Scientist: The target is a DUF2141 domain-containing protein from Lewinellaceae, with this sequence: MFNLKIQGLTLLLSGLFSTFLPGQAQAGLVIEVSNIRSAEGNILVAVFDSRETFLGDKTVKGLIVPVKQKGKMSITVPDLPYGTYAISIFHDVNSNNRLDTNFLGIPKERYGFSNNARGTFGPPSFEKASFKFSSPDKVVDIKLN

The starting minibinder is: SKKEEYEQALKNVKKYRRITLKANKKLFKAMVKEIRARGGGAEEEVEALRKEYKEGKRLFEAMIRAEEKQLRELIAQ

This is the structural model for those sequences.
């Protein structure tokens, strides 16, 4: 029990930090996440670089970041080359313990997308969510809803 | 147990998929009807909407499929 949880957390954090190479630590894409309604669980970040892979299994980067507080949170995406990307974020409130649901029994999982993009019939297109990362201090604001 | 929690979450995701797909289909049909009632250039606008609907459905199903896969992996461990 103790070793399994520590191994899982260590693996996630080690994977994140082990991708920082010397000489590259000065720049990164920063995501400012807002409207965090619970101090529990994790923020799951997925970074995509094409329309064909958008929201699927093939990501350029995947991060799992523990939530520390309600409201707002900053996440740095390490070792991301400059380019065009779209980002999805998702708050997994119950890190495997319990899911809150609405009156229809639907989980209250929270999503947000870069450019705060929305679609009429579901998630936004890659094109609506895409942005250019071309400077070392790029900040992307994403509101969960 | 955690496995039971994951199994319930998977059932809830499947229900969410069904409800959302049904609601979006009804919305699409209602919007097509409204556009056609306006006349003049309606079919170009309907075609643009149909493309948006198909893409939204594809993206929604991809996102749901990824979430279901994650839950199945958690159930299996």

Colleague: All structures and binding effects here come from computation, not experiment.

Scientist: The binder's Gln70 grazes the target's Leu44. With Q70K, is predicted binding tightened or loosened?

Colleague: Loosened greatly, by the look of it. No reliable bound structure emerges. A charge beside leucine may be unwelcome, though so faint a contact hardly explains the loss.

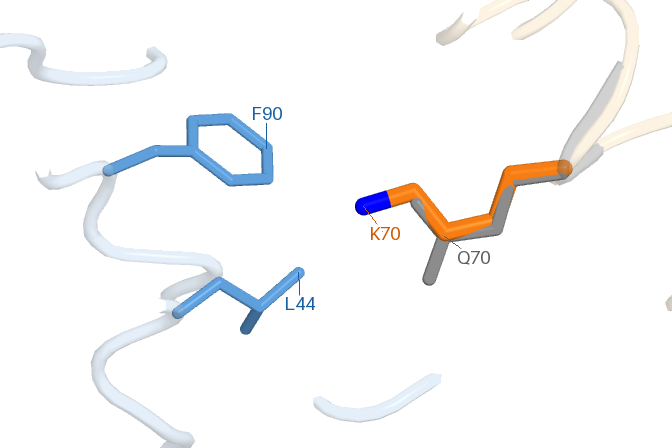
Q70K near the target's Leu44 and Phe90, with the old side chain gray, the new one orange and target residues blue. Throughout, dashed lines are the polar contacts of just the one model drawn; the text goes by what most predictions agree on, which may be fewer bonds.

Scientist: The binder's Ala66 brushes the target's Leu55 and Asp57. How does A66K compare with the running best?

Colleague: It is predicted to bind more weakly, and its placement is uncertain. Lysine could pair with aspartate, but there may be too little room against this loop.

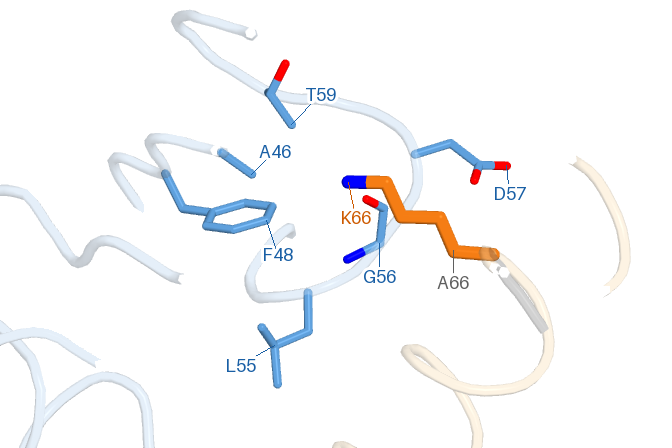
A66K beside the target's Leu55, Gly56 and Asp57.

Scientist: Is the interaction likely to be reinforced by K2N? The binder's Lys2 only skims the target's Asn97.

Colleague: No, likely left as is. Asn2 makes no lasting contact, so this tip of the first helix seems unimportant. We keep the starting design.

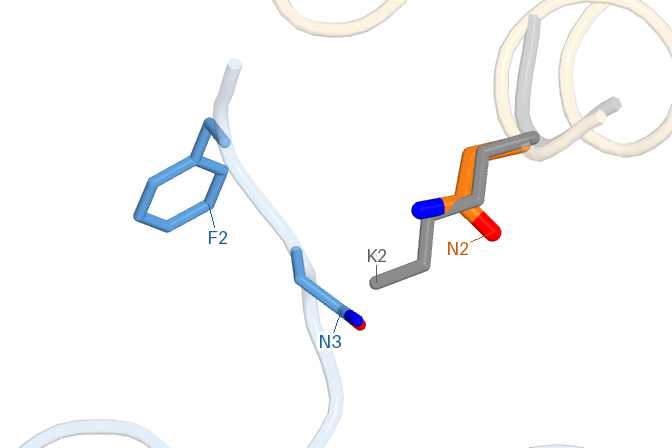
K2N with the target's Phe2 and Asn3.

Scientist: The binder's Val13 and Lys15 have no regular partners, while its Leu59 rests on the target's Phe54, Leu55 and Pro123. Does V13I/K15W/L59I tighten or loosen binding?

Colleague: It loosens it sharply in the prediction, leaving no dependable pose. Isoleucine branches nearer the backbone and may fit that greasy patch poorly, but the other replacements could share the blame.

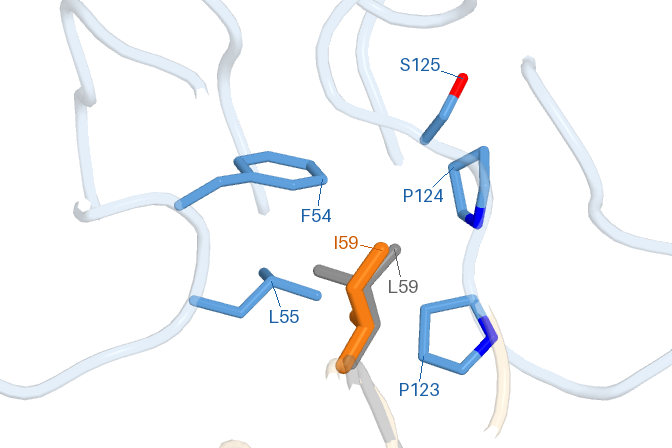
L59I among the target's Phe54, Leu55 and Pro123.

Scientist: Describe how L59Y alone, at that same patch, compares with the running best.

Colleague: Its computed binding is far weaker, again without a credible pose. The patch seems to suit leucine's particular shape, and a rigid ring probably crowds it.

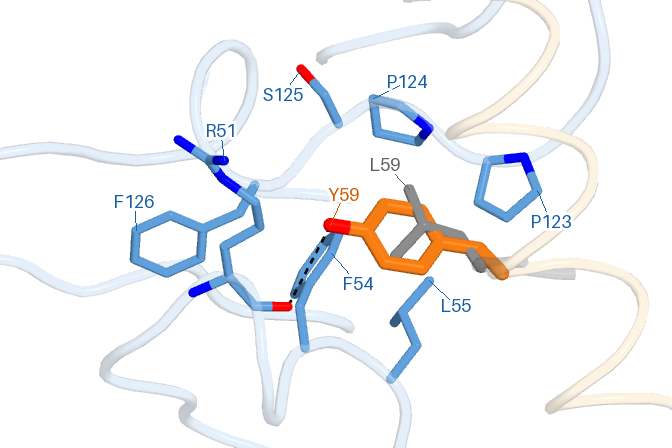
L59Y with the target's Phe54, Leu55, Pro123 and Phe126.

Scientist: The binder's Leu27 and Tyr53 lie against the target's Phe121, and its Glu52 hydrogen-bonds to the target's Thr120 and pairs with Lys128. Is L27E/E52P/Y53L likely to reinforce the interaction?

Colleague: No, likely badly undermined, with no convincing complex. Charge beside Phe121, proline within a helix and a lost aromatic ring could each hurt; this step cannot separate them.

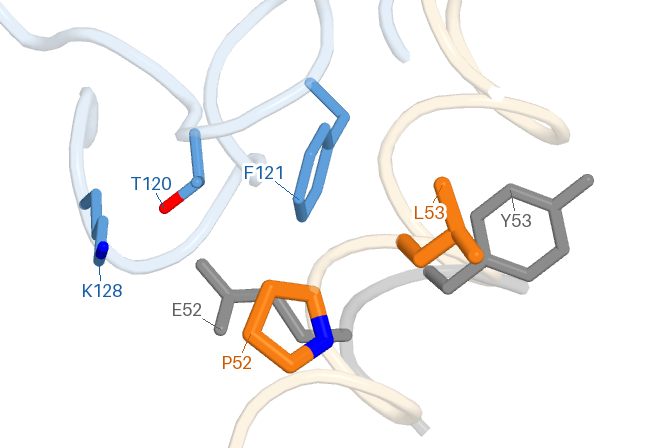
E52P/Y53L near the target's Thr120, Phe121 and Lys128.

Scientist: The binder's Tyr16 just reaches the target's Ile106. With Y16F, is binding tightened or loosened?

Colleague: Tightened, the prediction says, so this becomes the running best. The binder shifts, Phe16 meets the target's Met1 and Leu104, and binder Met63 leaves target Tyr111. Without its hydroxyl, the ring probably suits nonpolar neighbours better.

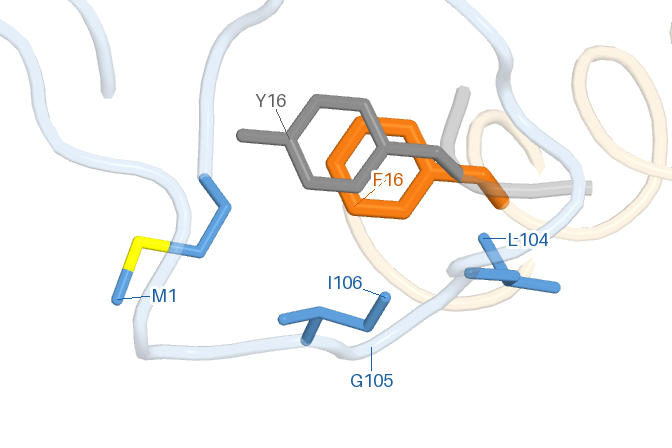
Y16F with the target's Met1, Leu104 and Ile106.

Scientist: The binder's Phe28 leans on the target's Phe121. How does F28Y compare with the running best?

Colleague: It is expected to bind about equally. Tyr28 keeps that contact, and a shift brings binder Phe16 onto target Ile106. The hydroxyl seems tolerated without helping, so Phe28 stays.

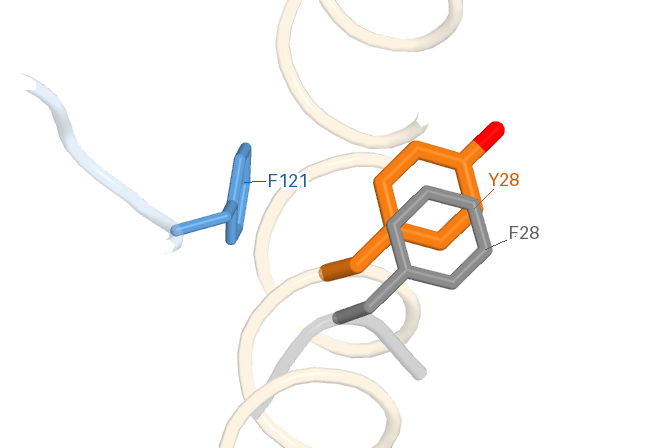
F28Y beside the target's Phe121.

Scientist: The binder's Tyr53 also borders the target's Phe121. Is Y53G likely to reinforce the interaction?

Colleague: No, likely severely undermined, and the binder finds no clear position. Glycine presumably removes a wall of the pocket around Phe121 and destabilizes the second helix.

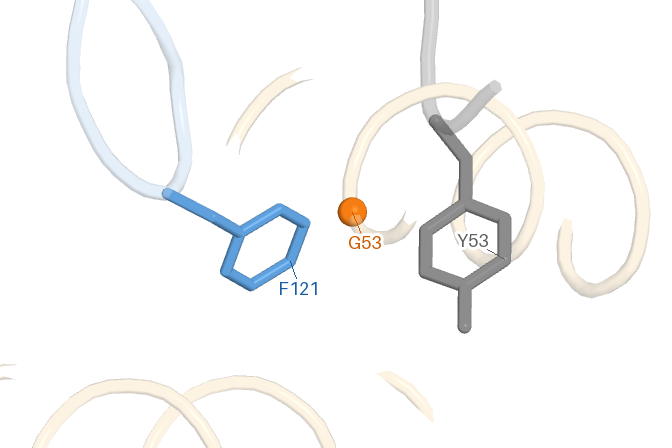
Y53G beside the target's Phe121.

Scientist: The binder's Met63 now nestles against the target's Phe2, Leu55 and Pro123. Does M63K tighten or loosen binding?

Colleague: It loosens predicted binding drastically, and no trustworthy pose remains. Lysine is similarly long and flexible, but burying its charge among nonpolar residues is probably costly.

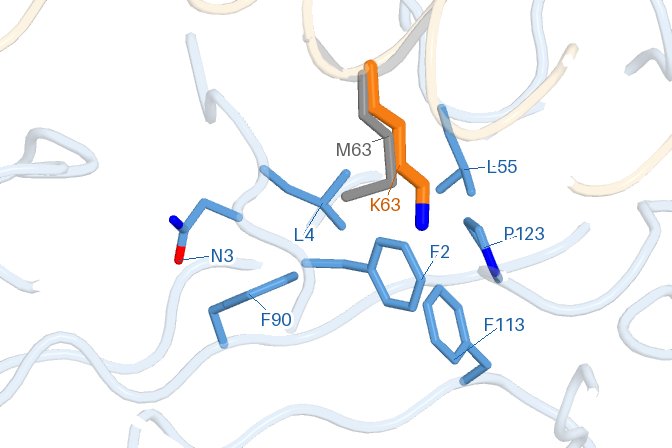
M63K among the target's Phe2, Leu55, Phe90 and Pro123.

Scientist: The binder's Arg58 sits near the target's like-charged Arg51, its Glu67 contacts target Thr101, and its Leu74 grazes target Arg98. Describe R58Y/E67R/L74Y against the running best.

Colleague: Modelled binding is about the same, in a different pose. Tyr58 has no stable partner, Arg67 meets the target's Leu44 and forms a salt bridge with Asp92, and Tyr74 reaches target Ile64. The rearrangement may offset any gains, and none is kept.

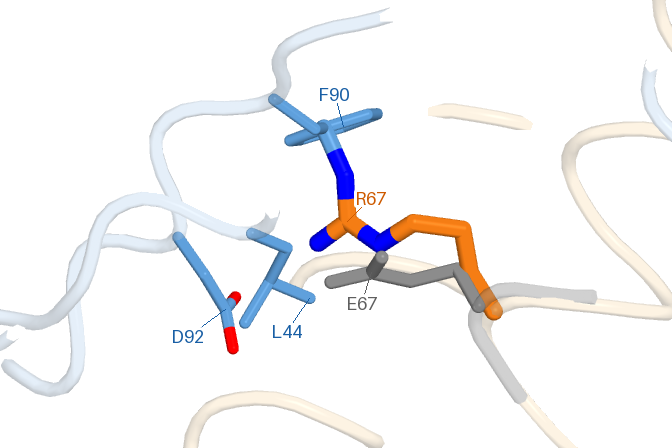
E67R with the target's Leu44, Phe90 and Asp92.

Scientist: The binder's Leu49 is another neighbour of the target's Phe121. Is L49K likely to reinforce the interaction?

Colleague: No, likely undermined. The binder moves, though Lys49 still touches the ring. Its carbon chain may partly substitute for leucine, while its charge suits the pocket poorly.

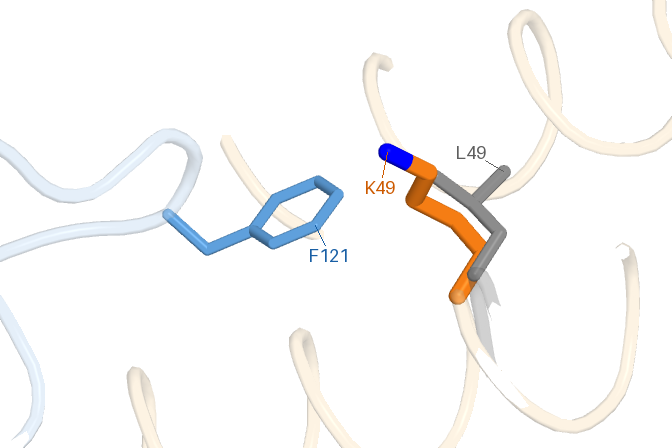
L49K beside the target's Phe121.

Scientist: The binder's Asn24 touches the target's Phe121 and hydrogen-bonds to its backbone. With N24Y, is binding tightened or loosened?

Colleague: Seemingly neither, as modelled. Tyr24 lies against the target's Phe121 and Gly122, bonding to the Gly122 backbone instead. That looks like an even trade, and Asn24 stays.

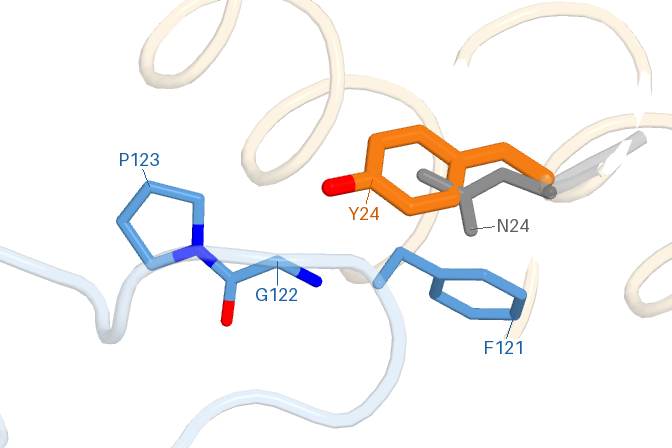
N24Y with the target's Phe121, Gly122 and Pro123.

Scientist: The binder's Glu5 and Leu71 lack consistent partners, and its Ala62 skims the target's Phe54, Leu55 and Gly56. How does E5Q/A62K/L71F compare with the running best?

Colleague: It is predicted to bind more tightly, and all three replacements carry forward. Gln5 remains free, Lys62 hydrogen-bonds to the backbone of the target's Glu52 and Phe54, and Phe71 meets target Thr101. As the binder shifts, its Met63 gains target Phe90, while its Ala66 leaves target Gly56 and Asp57. Lysine suits exposed backbone carbonyls, but this step credits no single replacement.

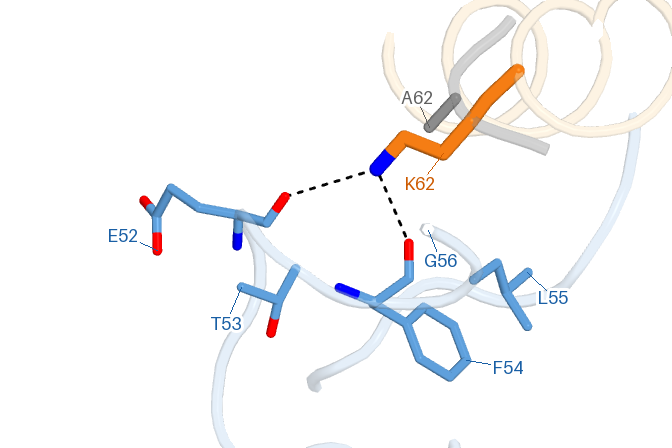
A62K along the target's Glu52, Phe54 and Gly56.

Scientist: The binder's Glu67 now only brushes the target's Thr101. Is E67N likely to reinforce the interaction?

Colleague: Yes, likely reinforced, giving a new running best. Asn67 hydrogen-bonds to the target's Tyr111, as Glu67 did at the start. The binder resettles, bringing its Gln5, Gln8 and Asn12 onto the target's Asn94, Asn96 and Ser95 backbone, respectively. Its Glu52 and Glu55 lose salt bridges to target Lys128 and Arg51, while its Arg58 escapes Arg51's repulsion. A short, neutral amide may fit more easily beside the aromatic ring.

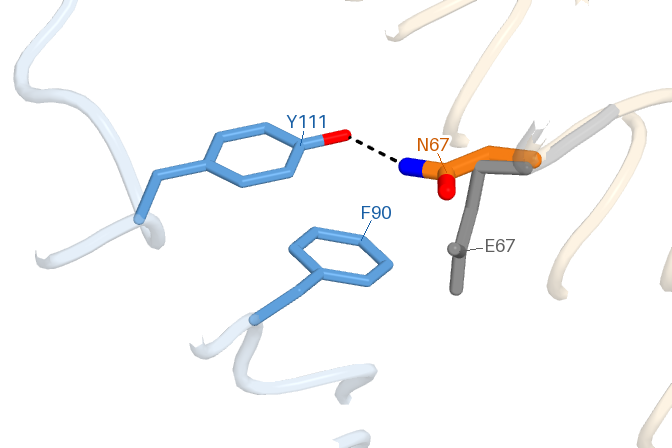
E67N with the target's Phe90 and Tyr111.

Scientist: The binder's Phe16 now sits among the target's Leu99, Pro107, Glu109 and Tyr111. Its Thr20 grazes target Pro107, and its Phe28 contacts target Phe121. Does F16M/T20M/F28L tighten or loosen binding?

Colleague: It loosens it greatly, by the calculation. Leu28 still reaches Phe121, but neither methionine holds a contact, and the shifted first helix lets go of the target's Asn94 to Asn96 loop. Losing the Phe16 ring is a plausible cause, though it isn't isolated.

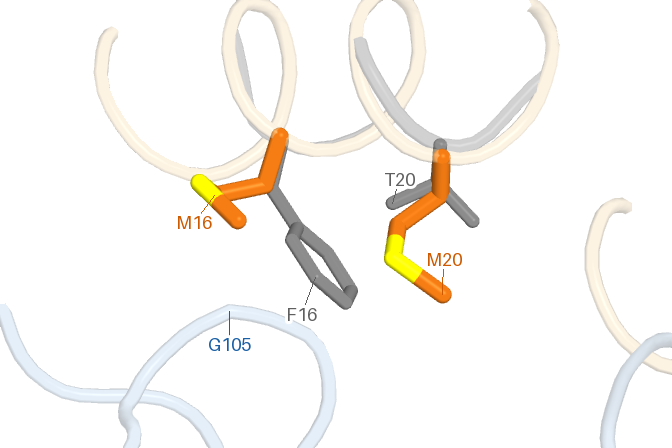
F16M/T20M near the target's Gly105.

Scientist: The binder's Gln70 lightly touches the target's Leu44 and Ile64. Describe Q70N against the running best.

Colleague: It is expected to bind more weakly. Asn70 loses touch, and the binder's Gln5, Gln8 and Asn12 release their target loop. With lysine also failing, glutamine's length and neutrality may both matter, though the contacts don't explain the distant losses.

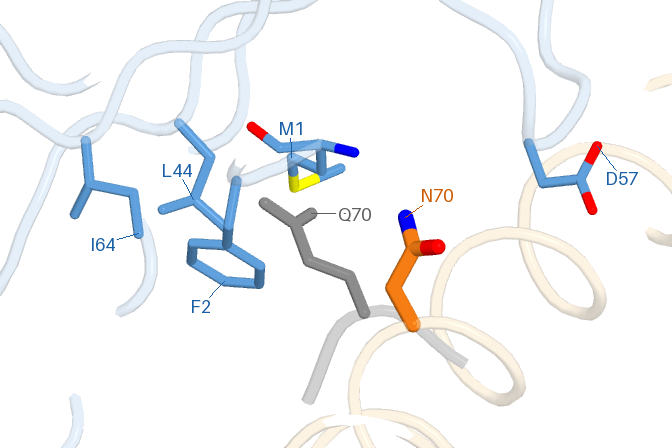
Q70N with the target's Leu44, Asp57 and Ile64.

Scientist: The binder's Phe71 now lies against the target's Leu44, Phe90 and Asp92. Is F71L likely to reinforce the interaction?

Colleague: No, likely undermined. Leu71 makes no lasting contact, binder Asn67 loses its bond to target Tyr111, and binder Gln5 leaves target Asn94. This reversal isolates Phe71's value in the current design, probably because its ring reaches a surface that leucine cannot.

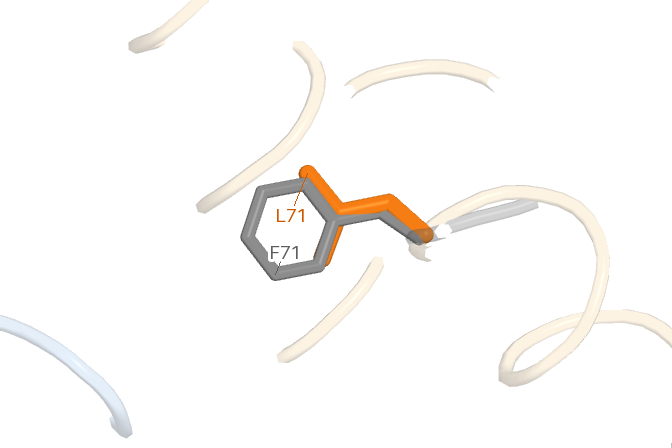
F71L, with no target residue near enough to be drawn.

Scientist: Which design is best overall?

Colleague: The one carrying E5Q/Y16F/A62K/E67N/L71F, predicted to bind far better than the start, with a confidently modelled interface: SKKEQYEQALKNVKKFRRITLKANKKLFKAMVKEIRARGGGAEEEVEALRKEYKEGKRLFEKMIRANEKQFRELIAQ

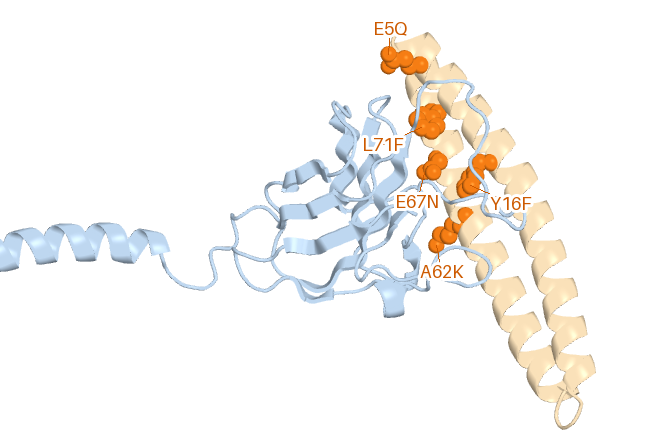
The final complex, with the target pale blue, the binder pale orange and side chains that differ from the start as orange spheres.

Scientist: What does this target want from a binder?

Colleague: The predictions favor a largely nonpolar pocket for the target's Phe121, built from the binder's Leu27, Phe28, Met31, Leu49 and Tyr53. Tyrosine also serves at binder position 28, and either asparagine or tyrosine can bond to the target's backbone from position 24. Nearby, binder Leu59 and Met63 cover the target's Leu55 and Pro123.

They also favor phenylalanine at binder position 16, against the target's Leu99, Pro107 and Tyr111, and at 71, against its Leu44 and Phe90. Around these, they favor binder Asn67 bonding to target Tyr111, a small residue at 66 and glutamine at 70. Binder Lys62 fits the target's backbone carbonyls, though it is never tested alone.

They disfavor lysine at binder positions 49, 63, 66 and 70, tyrosine at 59, glycine at 53, and shorter side chains at 70 and 71.